Q: The target is a DUF4377 domain-containing protein from Alcanivorax.

Target sequence: MLLLLTACSEPQPEGELLYVAPYTSACIGAGPMDCMRVRHSETENYQLFYNTIEGFQFEQGFRYTLRVAVSEVENPPADGSALRYRLLEVVNREAVGP

Starting minibinder: NRRRRDRRERRLYRRIIKRFVRAVKAYRRQGVIDDEQARQYLRNARRFSQALKRRGPEAALATARRRGNGGLLQFIRSQRRRLLR

Here is the predicted structure of the unmutated complex.
């Protein structure tokens, strides 16, 4: 007796979700700048985001849900970011009104 | 060796954090950031200073890498370039 098991294991999506607020906020880095605001779940408050997301072009006025690959930077400077963010997928892009 | 490097870096980072605090206060006065943002930056500076004093430069840098503290980290990087030549 042969059971045909089609093991369609969906590949687990790589990376993690990142929720991006529709407008930047003023912030301080090396000097004054504008920062995207992000959160890692819909139940958290947005926080200022100082990294770039490779492959992502932010536009003011859109709320985003992104899937991103997060990796460690090889031999980072002691005073530099240890993380690199790379866009995998724009899961949602929602225009927010005036 | 580590102890000697730590002493040099403690002096460097104490200078940098003083500059950061002055910049935050100036930007608040100028209206570049609001009072809530300024308080958050100053709390982060205090955590950095405490970690620097108690545990040294590596621990202090770790606080700048966590909890959305990228502003202080970018400021440190910029100031190190200026102060170390």
């Amino acid at each position: 007796m042969l059971l045909l098991l089609t093991a369609c294991s969906e590949p687990q999506p790589e990376g993690e979700l990142l929720y991006v607020a529709p407008y930047t906020s003023a912030c301080i880095g090396a000097g004054p700048m504008d920062c995207m605001r992000v959160r890692h779940s819909e139940t958290e408050n947005y926080q200022l985001f100082y990294n770039t997301i490779e492959g992502f072009q932010f536009e003011q006025g859109f709320r985003y849900t992104l899937r991103v690959a997060v990796s460690e930077v090889e031999n980072p400077p002691a005073d530099g970011s240890a993380l690199r963010y790379r866009l995998l997928e724009v899961v949602n892009r929602e225009a927010v009104g005036p | 060796n580590r102890r000697r490097r730590d002493r040099r870096e403690r002096r460097l980072y104490r200078r940098i954090i003083k500059r950061f605090v002055r910049a935050v206060k100036a930007y608040r006065r100028q209206g570049v950031i609001d009072d809530e943002q300024a308080r958050q930056y100053l709390r982060n500076a205090r955590r950095f200073s405490q970690a620097l004093k108690r545990r040294g430069p590596e621990a202090a840098l770790a606080t700048a890498r966590r909890r959305g503290n990228g502003g202080l980290l970018q400021f440190i990087r910029s100031q190190r370039r200026r102060l170390l030549r």

A: All structures and binding effects here are computed predictions, which only experiments could confirm.

Q: What does Arg65Gln do in the binder's third helix?

A: Arg65 hydrogen-bonds to the target backbone at Pro77, Ala78 and Gly80. The replacement is computed to be neutral against the starting design, which remains the reference. Glutamine keeps the bonds to Ala78 and Gly80, suggesting that the positive charge is dispensable.

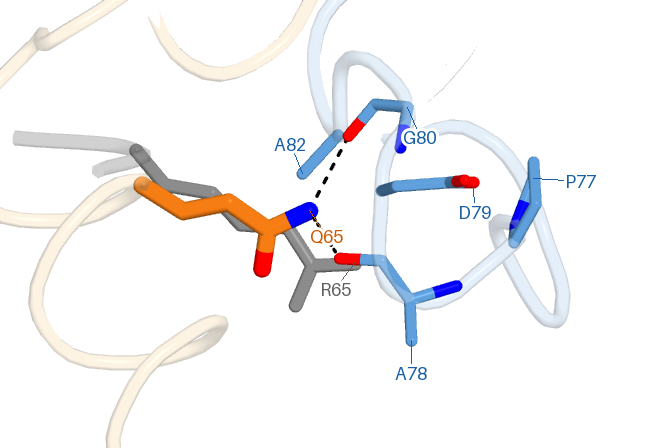
Arg65Gln is shown with the old side chain in gray, the new one in orange and target residues, including Pro77, Ala78 and Gly80, in blue. Throughout, dashed lines are the polar contacts of just the one model drawn; some don't hold up in repeat predictions, and the text doesn't count them.

Q: And Leu73Gln, in the fourth helix?

A: Leu73 rests against target Asp79 and Gly80. This design also comes out level with the reference. Glutamine only grazes that loop, but binder Leu61 and Ile76 now meet Asp79, which may compensate.

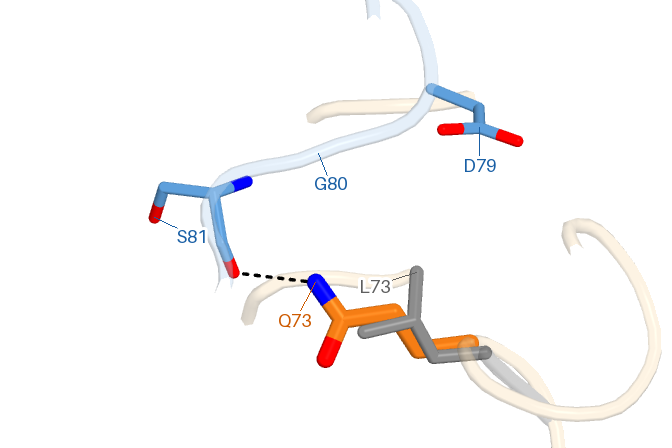
Leu73Gln appears beside target Asp79, Gly80 and Ser81.

Q: What about adding a methyl group with Gly71Ala?

A: Gly71, in the same helix, lightly touches target Ile28, Gly29 and Tyr50. The replacement is computed to be strongly unfavorable. No reliable binding arrangement emerges, perhaps because this close approach leaves no room for a side chain.

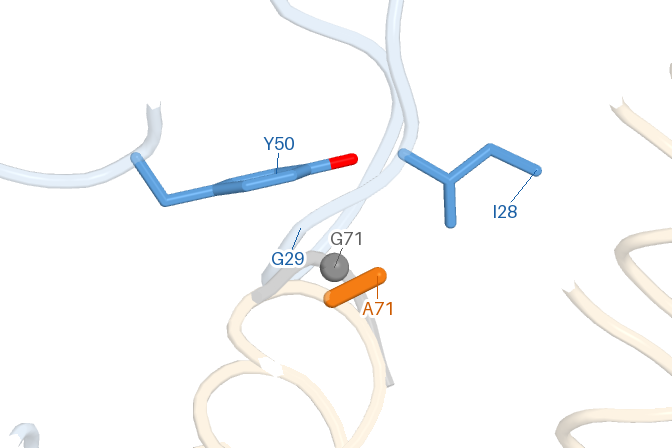
Gly71Ala is drawn with target Ile28, Gly29 and Tyr50.

Q: How does Ile76Asn fare?

A: Ile76, further along that helix, just brushes target Asp79. Asparagine is computed to be highly unfavorable, leaving the binder's placement uncertain. So faint a contact hardly explains this; isoleucine may instead support the binder's own hydrophobic core.

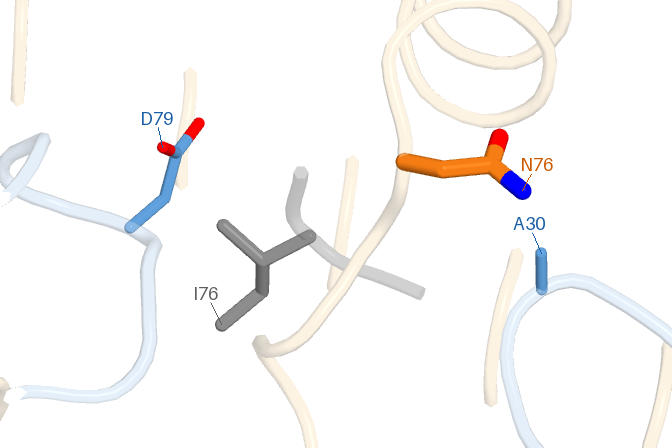
Ile76Asn is overlaid on the reference's pose, with target Ala30 and Asp79.

Q: What happens next door with Phe75Leu?

A: Phe75 skims target Gly29 and Ala30. The computed effect is very unfavorable, with no dependable model of the complex. Leucine is still hydrophobic, so the ring's size or shape may be what matters.

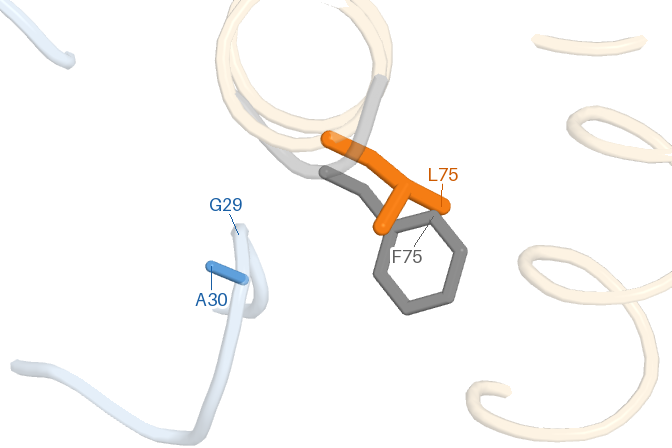
Phe75Leu is shown near target Gly29 and Ala30.

Q: What does a negative charge do in Leu61Asp?

A: Leu61, in the third helix, lies against target Ala78. The design is computed to be neutral. Aspartate touches target Asp79 instead, and binder Arg65 loses its hydrogen bonds to the target backbone, suggesting that those bonds contribute little.

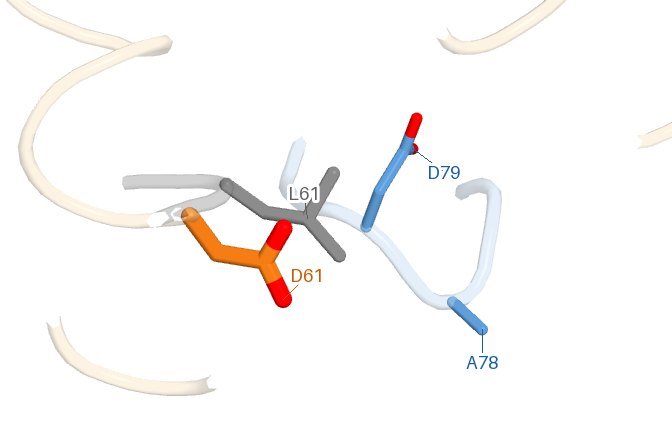
Leu61Asp appears with target Ala78 and Asp79.

Q: And Tyr27His, in the first helix?

A: Tyr27 sits against target Ile28 and Pro32. Histidine is computed to be sharply unfavorable, and the binder can no longer be placed with confidence. A smaller, more polar ring probably covers these nonpolar side chains poorly.

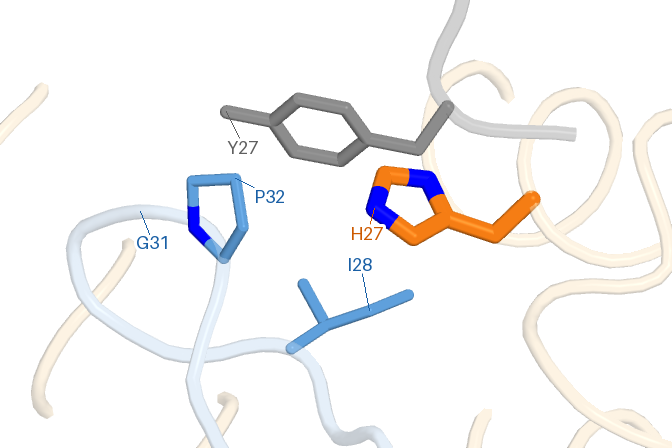
Tyr27His is drawn beside target Ile28, Gly31 and Pro32.

Q: How does Phe75Tyr compare with the reference?

A: Phe75, again, has only slight contact with target Gly29 and Ala30. The prediction is essentially unchanged. Tyrosine keeps the same light touch, and the contrast with leucine supports a need for an aromatic ring.

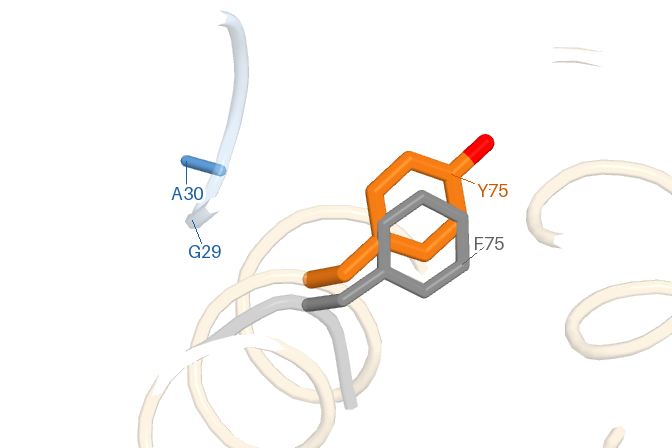
Phe75Tyr is shown with target Gly29 and Ala30.

Q: What about Arg77Lys?

A: Arg77, in the fourth helix, leans on target Asp79. Lysine is computed to be neutral. It preserves both the contact and the positive charge, so either basic residue seems to suit this acidic neighbor.

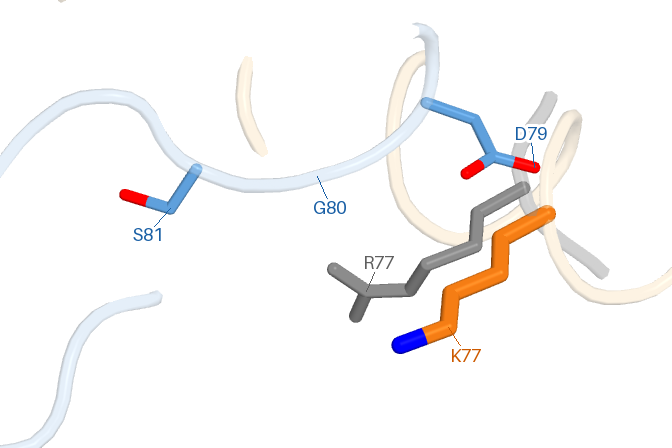
Arg77Lys appears alongside target Asp79, Gly80 and Ser81.

Q: What comes of Arg54Asn, in the second helix?

A: Arg54 has no consistent contact with the target, and replacing it makes no appreciable computed difference. Asparagine makes no lasting contact either. The starting design is still the reference.

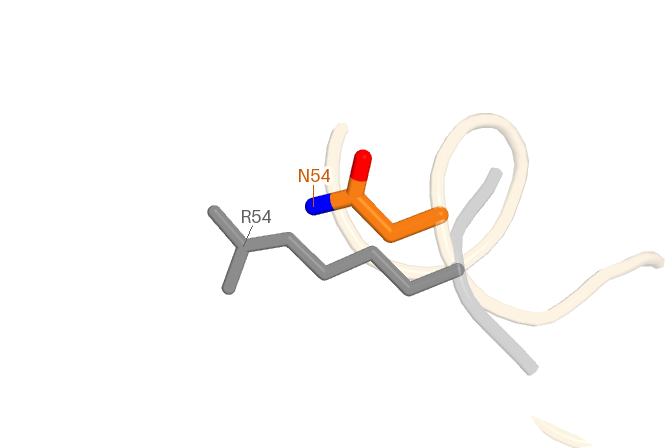
Arg54Asn is shown with no target residue near enough to draw.

Q: And Gln37Tyr, in that same helix?

A: Gln37 hydrogen-bonds to the backbone of target Ala26. Tyrosine is computed to be favorable, and this design becomes the reference. The ring trades that bond for contact with target Leu48, while binder Val24 meets target Ile28. The added nonpolar packing plausibly outweighs the lost bond and a lost salt bridge between binder Arg80 and target Asp79.

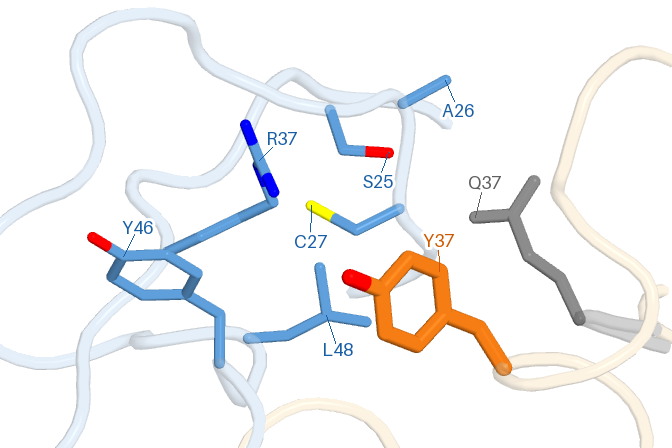
Gln37Tyr is drawn among target residues including Ala26, Arg37, Tyr46 and Leu48.

Q: With Tyr37 carried forward, what does Tyr41Met do?

A: Tyr41, a helical turn away, presses on target Ile28 and hydrogen-bonds to its backbone and to target Tyr50. The replacement is computed to be neutral and is not kept. Methionine scarcely reaches Tyr50, but binder Tyr37 now contacts target Cys27 and Ile28 and bonds to the Ile28 backbone, apparently filling in.

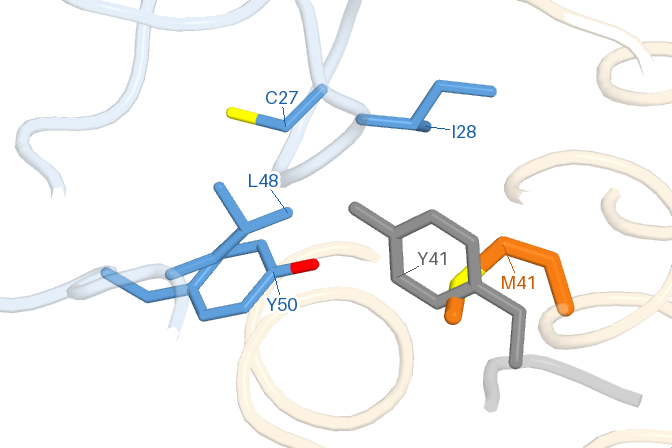
Tyr41Met appears with target Cys27, Ile28, Leu48 and Tyr50.

Q: How about Gly70Val, in the fourth helix?

A: Gly70 makes only glancing contact with target Tyr50. The computed effect is favorable, so Val70 joins Tyr37 in a new reference. Valine settles against Tyr50, probably supplying nonpolar surface that glycine lacks.

Shifts elsewhere may also help. Binder Phe20 gains contact with target Ile28 as binder Ile33 loses it, and hydrogen bonds form from binder Tyr37 to the target's Tyr46 backbone and from binder Gln40 to target Gln47.

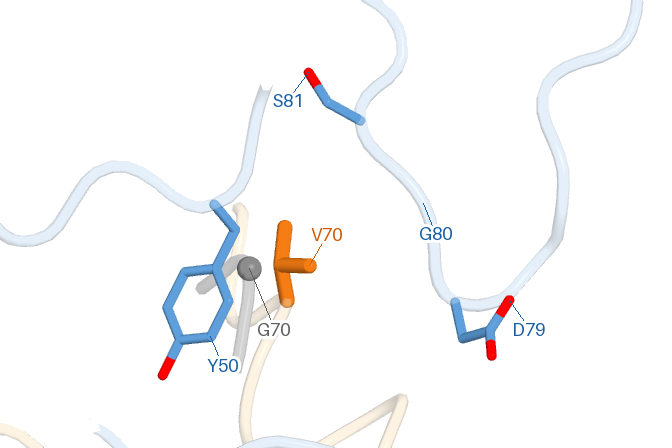
Gly70Val is shown beside target Tyr50, Asp79, Gly80 and Ser81.

Q: What does Tyr37Asn do to this reference?

A: Binder Tyr37 now lies against target Arg37 and Leu48, besides bonding to the Tyr46 backbone. Asparagine is computed to be strongly unfavorable. It still touches Leu48 and hydrogen-bonds to target Ser25, but loses Arg37 and Tyr46, while binder Phe20 leaves target Ile28. It seems too short to span the surface that tyrosine covers.

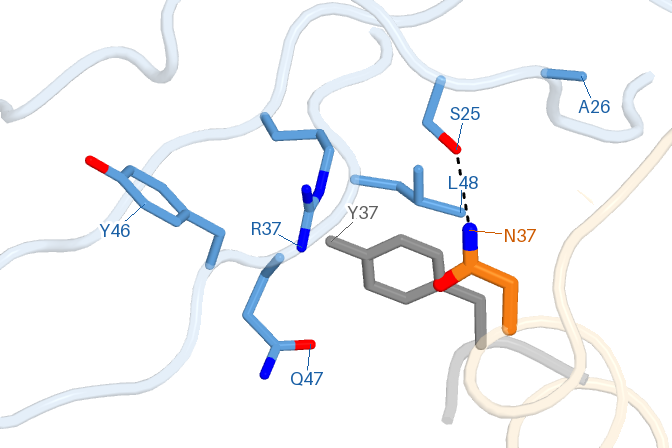
Tyr37Asn is drawn with target residues including Ser25, Arg37, Tyr46 and Leu48.

Q: And Lys53Arg?

A: Lys53, in the second helix, does not steadily engage the target. The design is computed to be neutral, leaving the reference in place. Arginine keeps the charge and likewise finds no stable partner on the target.

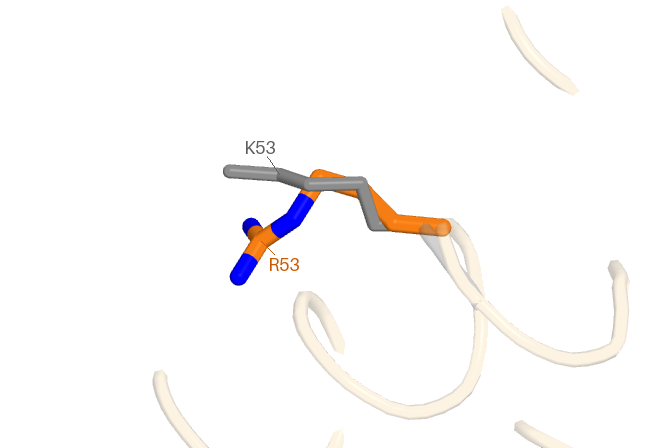
Lys53Arg is shown with no target residue within drawing range.

Q: What happens on restoring the original residue with Tyr37Gln?

A: This removes the tyrosine that contacts target Arg37, Tyr46 and Leu48, and it is computed to be very unfavorable. Glutamine recovers its bond to the target's Ala26 backbone, but the bond between binder Gln40 and target Gln47 disappears. The loss is more pronounced than the earlier gain, hinting that the interface with Val70 relies more on tyrosine.

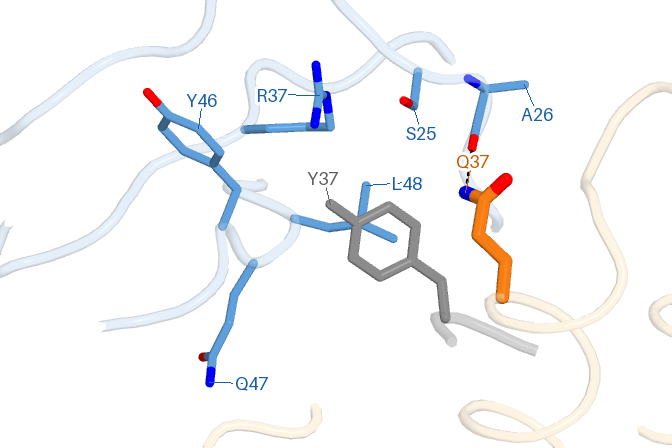
Tyr37Gln appears among target residues including Ala26, Tyr46, Gln47 and Leu48.

Q: What about Gly71Trp?

A: Gly71 still brushes target Ile28, Gly29 and Tyr50. Tryptophan is computed to be heavily unfavorable, yielding no trustworthy bound arrangement. Together with alanine, it suggests that this spot needs glycine's small size or backbone freedom.

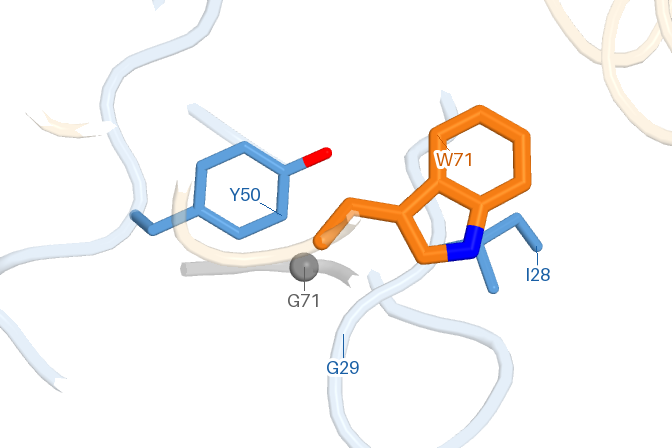
Gly71Trp is shown near target Ile28, Gly29 and Tyr50.

Q: Which design is best overall?

A: The one carrying Gln37Tyr and Gly70Val. It is computed to be far more favorable than the start, and its interface is predicted with confidence.

Final sequence: NRRRRDRRERRLYRRIIKRFVRAVKAYRRQGVIDDEYARQYLRNARRFSQALKRRGPEAALATARRRGNVGLLQFIRSQRRRLLR

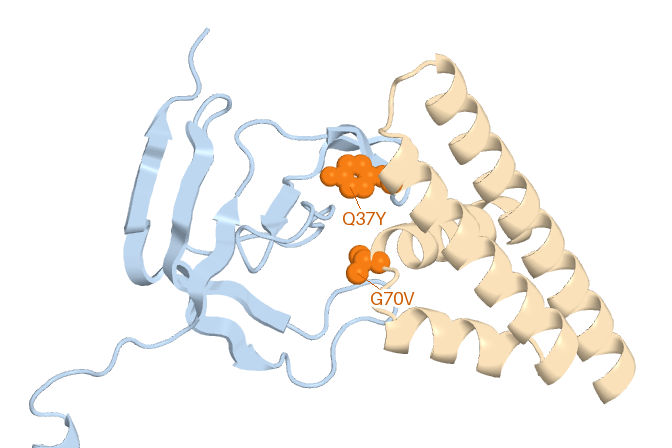
The final complex has the target in pale blue and the binder in pale orange, with the changed side chains, Tyr37 and Val70, as orange spheres.

Q: So what does this target want from a binder?

A: The predictions favor nonpolar and aromatic cover over target Ile28, Pro32, Leu48 and Tyr50. Binder Phe20, Val24, Tyr27 and Tyr41 gather around Ile28, and a compact hydrophobic valine at position 70 meets Tyr50. At binder position 37 they favor tyrosine, which offers both broad packing and a hydrogen bond to the target backbone.

They also favor keeping binder Gly71, Ile76 and an aromatic ring at position 75, although these touch the target only lightly at the start. The replacements to avoid are alanine or tryptophan at 71, leucine at 75, asparagine at 76, histidine at 27, and asparagine or glutamine at 37.

There is more freedom opposite the target loop around Asp79, where binder positions 61, 65 and 73 each tolerate a polar replacement and 77 accepts either arginine or lysine. Methionine is tolerated at 41 with Tyr37 present, and the replacements at 53 and 54, away from the interface, leave predicted binding about the same.